User: Which surface does this minibinder cover on its target, an XRE family transcriptional regulator from Comamonadaceae?

Target: MSAQQELCPICGEGHVTASVQMVEYEYKGHKAELPSHYQQCDTCTSDFAGMAESKLNKRIVMAFRKQVDGLLTGDEITALRKQYQLTQAQAAKLFGGGPVAFSKYENDDVAQSEAMDTLLRLVRRSPAAFCALVEEKGLQAEIAKPQAPLRSMSKVVSITAVRSEVGSPDPSYNPREFRRHSFSHGAVLCLQ

Starting binder: QILSTREIEYQGVPVTLHTIAIDEDGNEYIKGYYYDEEDDEYETMYFRKRKKPNKPFLFDFDDI

Predicted complex (target, then binder):
Amino acid sequence: MSAQQELCPICGEGHVTASVQMVEYEYKGHKAELPSHYQQCDTCTSDFAGMAESKLNKRIVMAFRKQVDGLLTGDEITALRKQYQLTQAQAAKLFGGGPVAFSKYENDDVAQSEAMDTLLRLVRRSPAAFCALVEEKGLQAEIAKPQAPLRSMSKVVSITAVRSEVGSPDPSYNPREFRRHSFSHGAVLCLQ
Amino acid sequence: QILSTREIEYQGVPVTLHTIAIDEDGNEYIKGYYYDEEDDEYETMYFRKRKKPNKPFLFDFDDI
């Protein structure tokens, strides 16, 4: 048992307990029940969203708004970034937005522009587009590193060298997959 | 419109509370402004001071 619960900031006498309540929220005609995180005093019964709850609640609402607006949510952007093994700083160099943009997008602190979202969706669908963008920005040395000993630490296989097929928008077929130690998913290497 | 203001400390941070509305049941709706050092800007918290219409308390302290 913790030494004591936090005192209520409203009455100064009761203690507050964290809780969650489902609240109906409407945005552009779309309704959903979203969790609202809050604290409630056991004496004066006042409730409030503290600093952590307020940030969390705002992020929950933003993620729902992104879904309604047809934008990638922060989690989807995180998954995309990790699909290409990018740090947030590398994503900002590649896609733009400034040095903190991807932290804010991925936490659902802000919505990315429609143009940024379209670019991210294109890259999500097309490894060839990703590779073209890396080349266009001159970021090959920084971004397209081979995954370190993947073959020894996981069940995926070592990378097989390729020759004349480099640059094919459909690089997966091929000779290089002798047998598949090439994986099958996730890690994407730009061969140029 | 601000109906009233008070200052508190929450988790070591000074917070300015502005009561901005009171509903039909007497609940006060309060916005708290504080400086978020991590984001280097002022942020808002939200409080509802409940007026507990607990009928036993309103009628009697010793009975219930």

Reply: It covers an exposed strand edge, a neighbouring loop and part of a helix. The binder's fourth strand pairs with the backbone of target Asp47 and Ala49, while its side chains reach target Pro9 and Ile10 in the loop and Met51 in the helix. All structures and binding effects here are computed, not measured.

User: The first trial is R50N. Binder Arg50, just past the fourth strand, touches target Thr45 and Ser46 and forms a salt bridge with Asp47. How is the thermodynamic favourability of binding affected?

Reply: It is predicted to go up, and this becomes the parent sequence. Asn50 hydrogen-bonds with target Thr45 and Asp47, and farther away binder Thr44 gains a backbone hydrogen bond to target Lys58. A short amide may fit this strand edge well enough to outweigh the lost salt bridge.

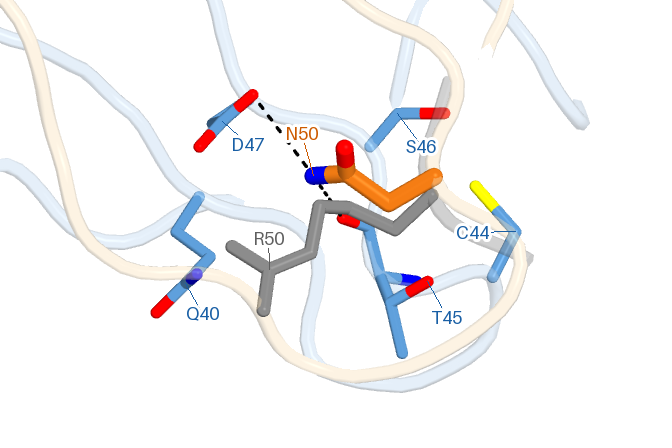
R50N beside target Thr45, Ser46 and Asp47, with the old side chain gray, the new one orange and target residues blue. These views use one predicted model apiece and draw its polar contacts as dashes; the text goes by what most predictions agree on, which may be fewer bonds.

User: Imagine a version differing only by N50Y, replacing that hydrogen-bonding asparagine. How would its affinity compare?

Reply: Predicted affinity is lower, so Asn50 stays. Tyrosine lies against target Thr45, Ser46 and Asp47 and bonds to Ser46 through its backbone, which apparently cannot replace asparagine's hydrogen bonds.

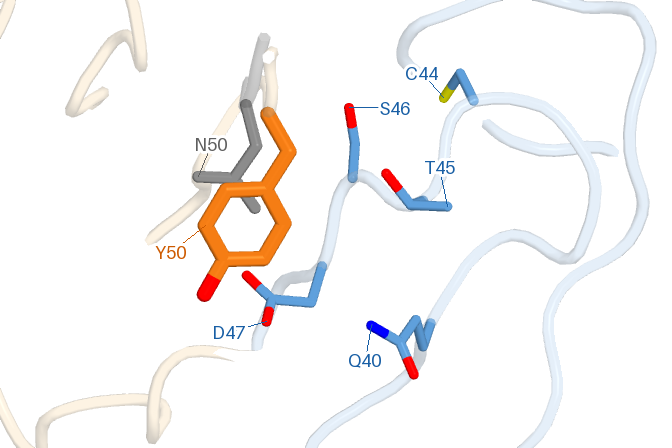
N50Y beside target Thr45, Ser46 and Asp47.

User: Binder Phe47, in the fourth strand, rests against target Pro9, Ile10 and Phe48. Would you expect F47P to destabilise the complex?

Reply: Yes, the prediction is strong destabilisation. Proline still reaches target Ile10 and Phe48 but loses Pro9. It offers less hydrophobic surface and probably distorts the pairing strand too.

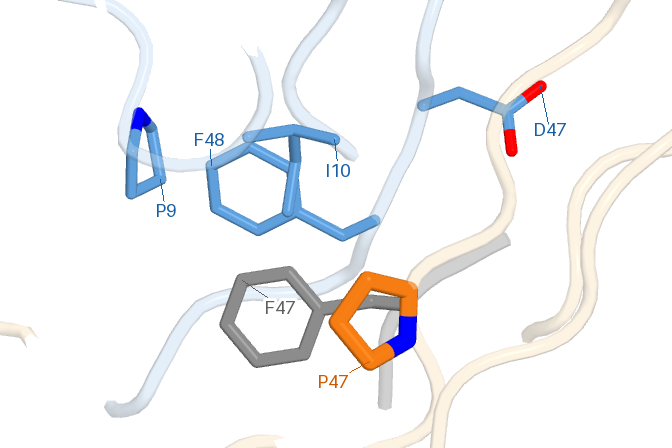
F47P among target Pro9, Ile10 and Phe48.

User: Neighbouring binder Arg48 holds target Asp47 by backbone pairing and a salt bridge. In what direction, if any, would R48K move binding?

Reply: Downward, as modelled. Lysine keeps the backbone pairing but loses the salt bridge, suggesting that arginine's reach and forked tip matter beyond its charge.

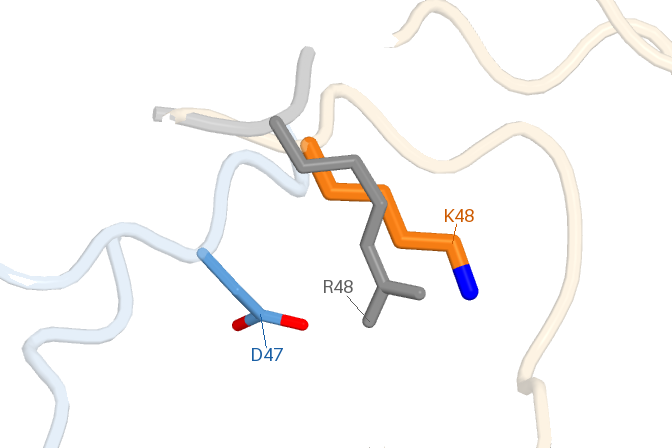
R48K opposite target Asp47.

User: Binder Thr44, in the fourth strand, hydrogen-bonds to target Lys58, as Asn50 does to target Thr45 and Asp47. What's the binding verdict on T44E+N50R?

Reply: Unfavourable: weaker predicted binding. Glu44 only grazes target Ser54 and Lys58, while Arg50 trades asparagine's hydrogen bonds for its earlier contacts, including the Asp47 salt bridge. Both substitutions could contribute.

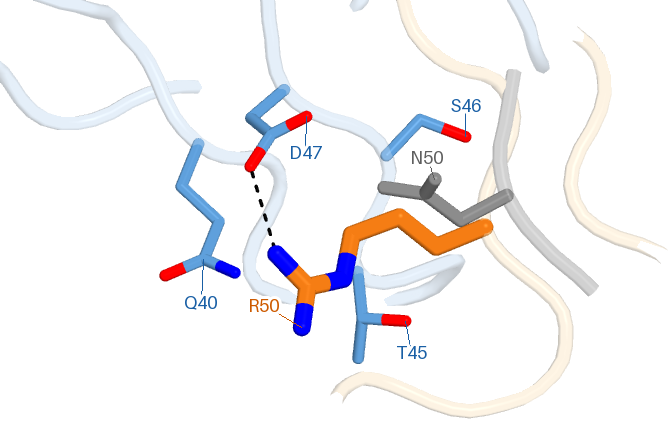
N50R near target Thr45, Ser46 and Asp47.

User: Binder Glu41, early in the fourth strand, just brushes target Lys104. Does E41N bring about stronger binding than the parent sequence?

Reply: No, computed binding is about equal, and the substitution is not kept. Asn41 makes no lasting target contact, so this position seems peripheral.

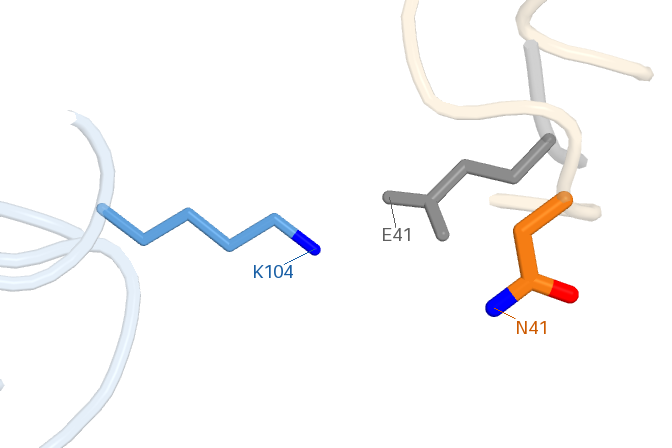
E41N near target Lys104.

User: Binder Tyr10, in the first strand, covers target Pro9, Phe48, Gly50 and Met51. Binder Glu43, in the fourth, forms a salt bridge with target Lys58. How does Y10R+E43F affect the favourability of binding?

Reply: It falls sharply in the prediction. Arg10 leaves the patch and hardly reaches target Glu6, while Phe43 exchanges the salt bridge for contact with target Met51 and Lys55. Uncovering hydrophobic surface is a plausible cost, but this trial cannot separate the substitutions.

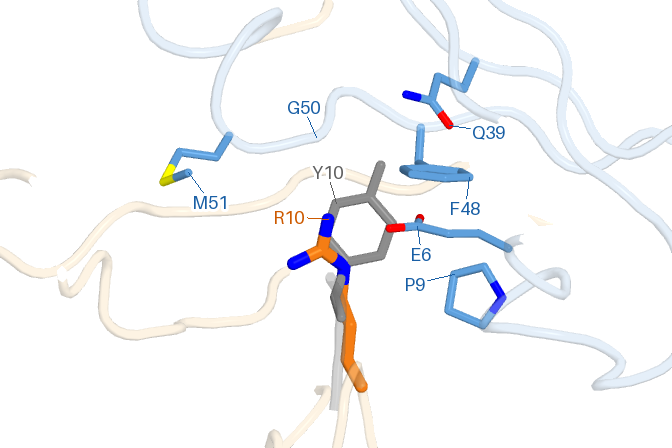
Y10R with target Glu6, Pro9, Phe48 and Met51.

User: F47Q+K52E replaces the binder's ring against target Pro9, Ile10 and Phe48, plus a loop lysine that skims target Thr45. How would affinity compare?

Reply: Lower affinity is expected. Gln47 retains target Ile10 and Phe48, Glu52 has no stable partner, and binder Asp39 loses its salt bridge to target Lys55. A polar amide probably suits the oily patch poorly, though the charge reversal may also matter.

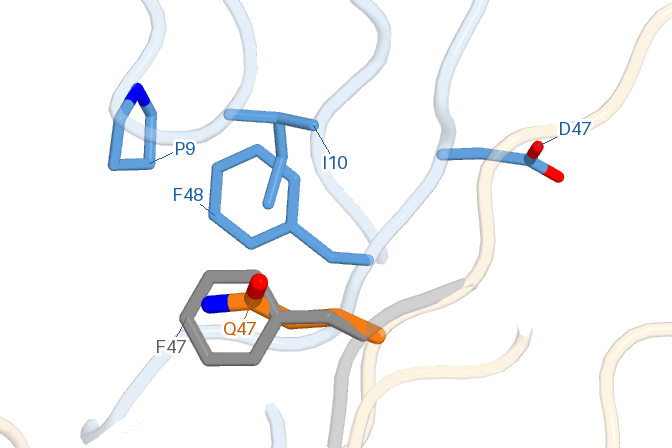
F47Q among target Pro9, Ile10 and Phe48.

User: Binder Tyr34, in the third strand, leans on target Met51, and the binder's loop residue Asn54 grazes target Gln40. Would Y34M+N54R destabilise the complex?

Reply: No, modelled stability stays about the same, and the parent sequence stands. Met34 scarcely meets target Met51, and Arg54 finds no regular contact. Binder Tyr10 and Val13 also lose Met51, but Asp36 and Glu43 now touch it, perhaps compensating.

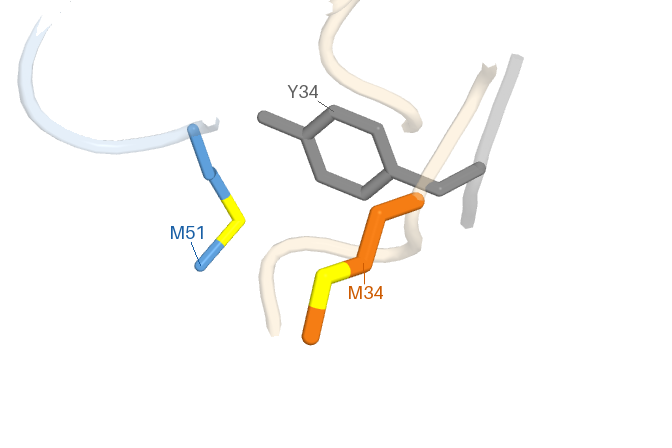
Y34M beside target Met51.

User: Binder Val15, in the second strand, lightly touches target Met51, as binder Phe59 in the tail does target Ser36. Which way would V15Y+F59I move binding?

Reply: Downward, by prediction. Tyr15 hydrogen-bonds to the backbone of target Met51, and Ile59 settles against Ser36. However, binder Tyr10 shifts off target Gly50 and Met51. The larger Tyr15 might crowd it, although neither substitution is tested alone.

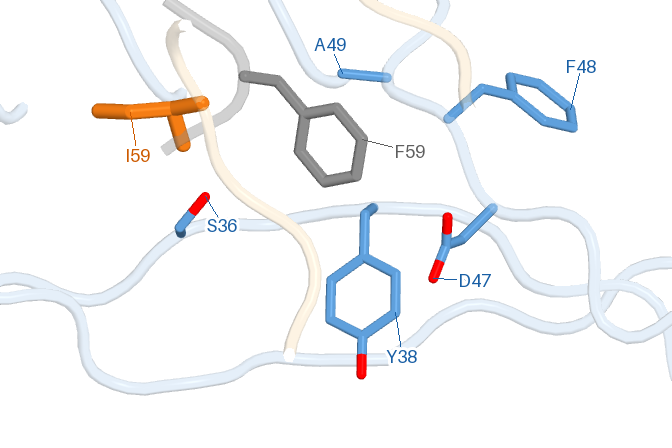
F59I near target Ser36, Tyr38 and Phe48.

User: What's the verdict on R48N, replacing the binder arginine that bridges to target Asp47?

Reply: Unfavourable, with weaker binding predicted. Asn48 keeps the strand pairing and adds a backbone hydrogen bond to target Ser46. Like lysine, it lacks the salt bridge, which points to that interaction as the shared loss.

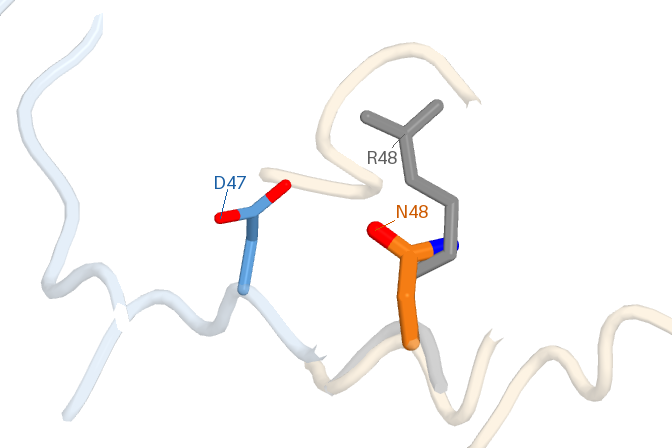
R48N opposite target Asp47.

User: Binder Pro56, in the tail, sits against target Gln21 and Tyr38. Does P56L strengthen binding?

Reply: No, predicted binding roughly matches the parent sequence, which keeps proline. Leucine touches target Gln21 and Val23, seemingly an even exchange of packing.

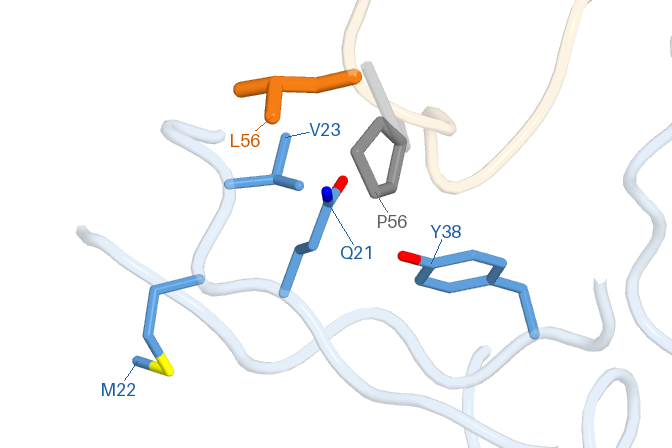
P56L with target Gln21, Val23 and Tyr38.

User: How does P56F, at that same proline, affect the favourability of binding?

Reply: It is computed to go down. The ring makes only glancing contact with target Gln21, Val23 and Asp47, and binder Phe57 loses its backbone hydrogen bond to target Ser36. Since leucine is tolerated, the bulkier, rigid ring may unsettle the tail.

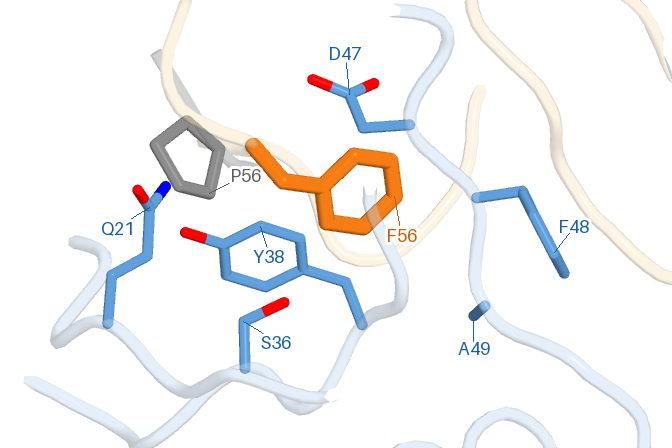
P56F near target Gln21, Ser36, Tyr38 and Asp47.

User: Binder Ile30, in the third strand, just reaches target Ile10. With only I30V changed, how would affinity compare?

Reply: Predicted affinity is higher, so Val30 joins Asn50 in the parent sequence. Valine has no persistent target contact. Elsewhere, binder Phe59 gains target Ile60 and binder Phe47 loses target Pro9. These contacts do not clearly explain the gain.

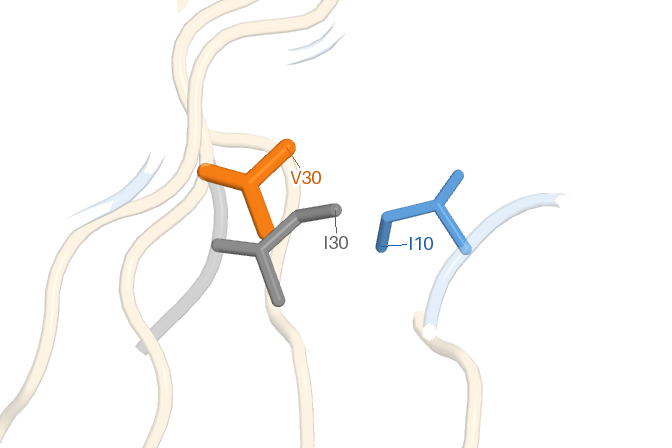
I30V near target Ile10.

User: Neither binder Val30 nor Asp63, near the chain's end, consistently touches the target. Would you expect V30I+D63N to destabilise the complex?

Reply: No, the complex is predicted to be stabilised, and both substitutions are carried forward. Neither new residue holds the target, so contacts offer no explanation. With Ile30 restored, only D63N distinguishes this design from the earlier R50N parent sequence, which suggests an indirect benefit from removing that charge.

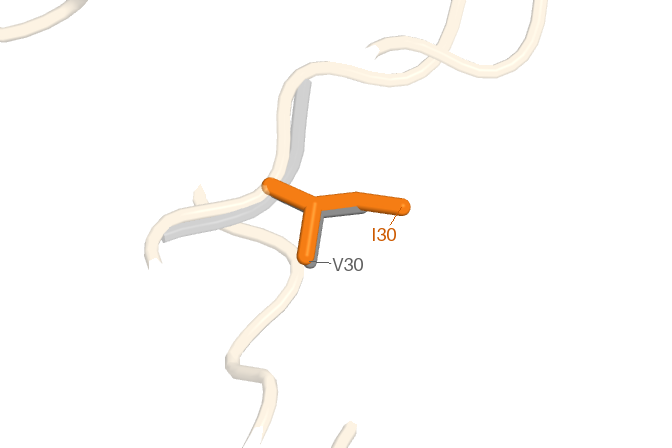
V30I, with no target residue close enough to draw.

User: In this parent sequence, binder Asn50 still hydrogen-bonds with target Thr45 and Asp47. In what direction would N50R alone move binding?

Reply: Steeply downward, in the prediction. Arg50 touches target Thr45 and bonds to Ser46 through its backbone, but forms no salt bridge here. Binder Phe57 also loses target Tyr38 and Asp47, and binder Glu43 loses its bridge to target Lys58. Asparagine's close hydrogen bonding again seems the better fit.

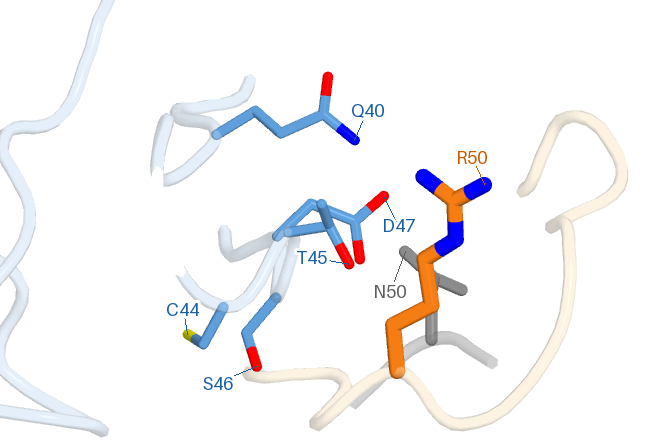
N50R beside target Thr45, Ser46 and Asp47.

User: Which design is best overall, and what does this target want from a binder?

Reply: The best carries R50N+D63N relative to the start and is predicted to bind far better, with a confidently modelled interface.

Final binder: QILSTREIEYQGVPVTLHTIAIDEDGNEYIKGYYYDEEDDEYETMYFRKNKKPNKPFLFDFDNI

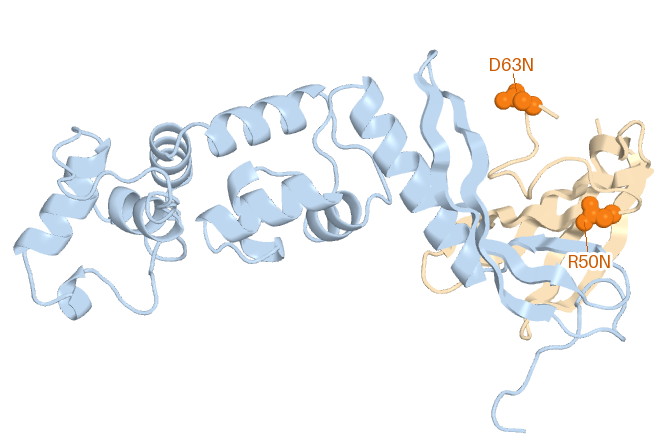
The whole final complex, with the target pale blue, the binder pale orange and the R50N+D63N side chains as orange spheres.

The predictions favour a binder strand that pairs through Tyr46 and Arg48 with target Ala49 and Asp47. They prefer arginine at binder position 48 for its salt bridge, and asparagine at 50 for hydrogen bonds to target Thr45 and Asp47.

Alongside, they favour aromatic cover: binder Phe47 over target Ile10 and Phe48, and probably binder Tyr10 over target Pro9, Phe48, Gly50 and Met51. Binder Glu43 and Thr44 supply polar partners for target Lys58. In the binder's tail, position 56 accepts proline or leucine, Phe57 lies against target Tyr38, and Phe59 covers a patch including target Val23, Tyr25, Leu34 and Ile60. Neutral Asn63 is favoured despite having no evident partner.

The predictions argue against proline at binder position 47, lysine or asparagine at 48, arginine or tyrosine at 50, and phenylalanine at 56. Polar replacements for binder Tyr10 or Phe47 also look risky, though that evidence comes only from paired substitutions.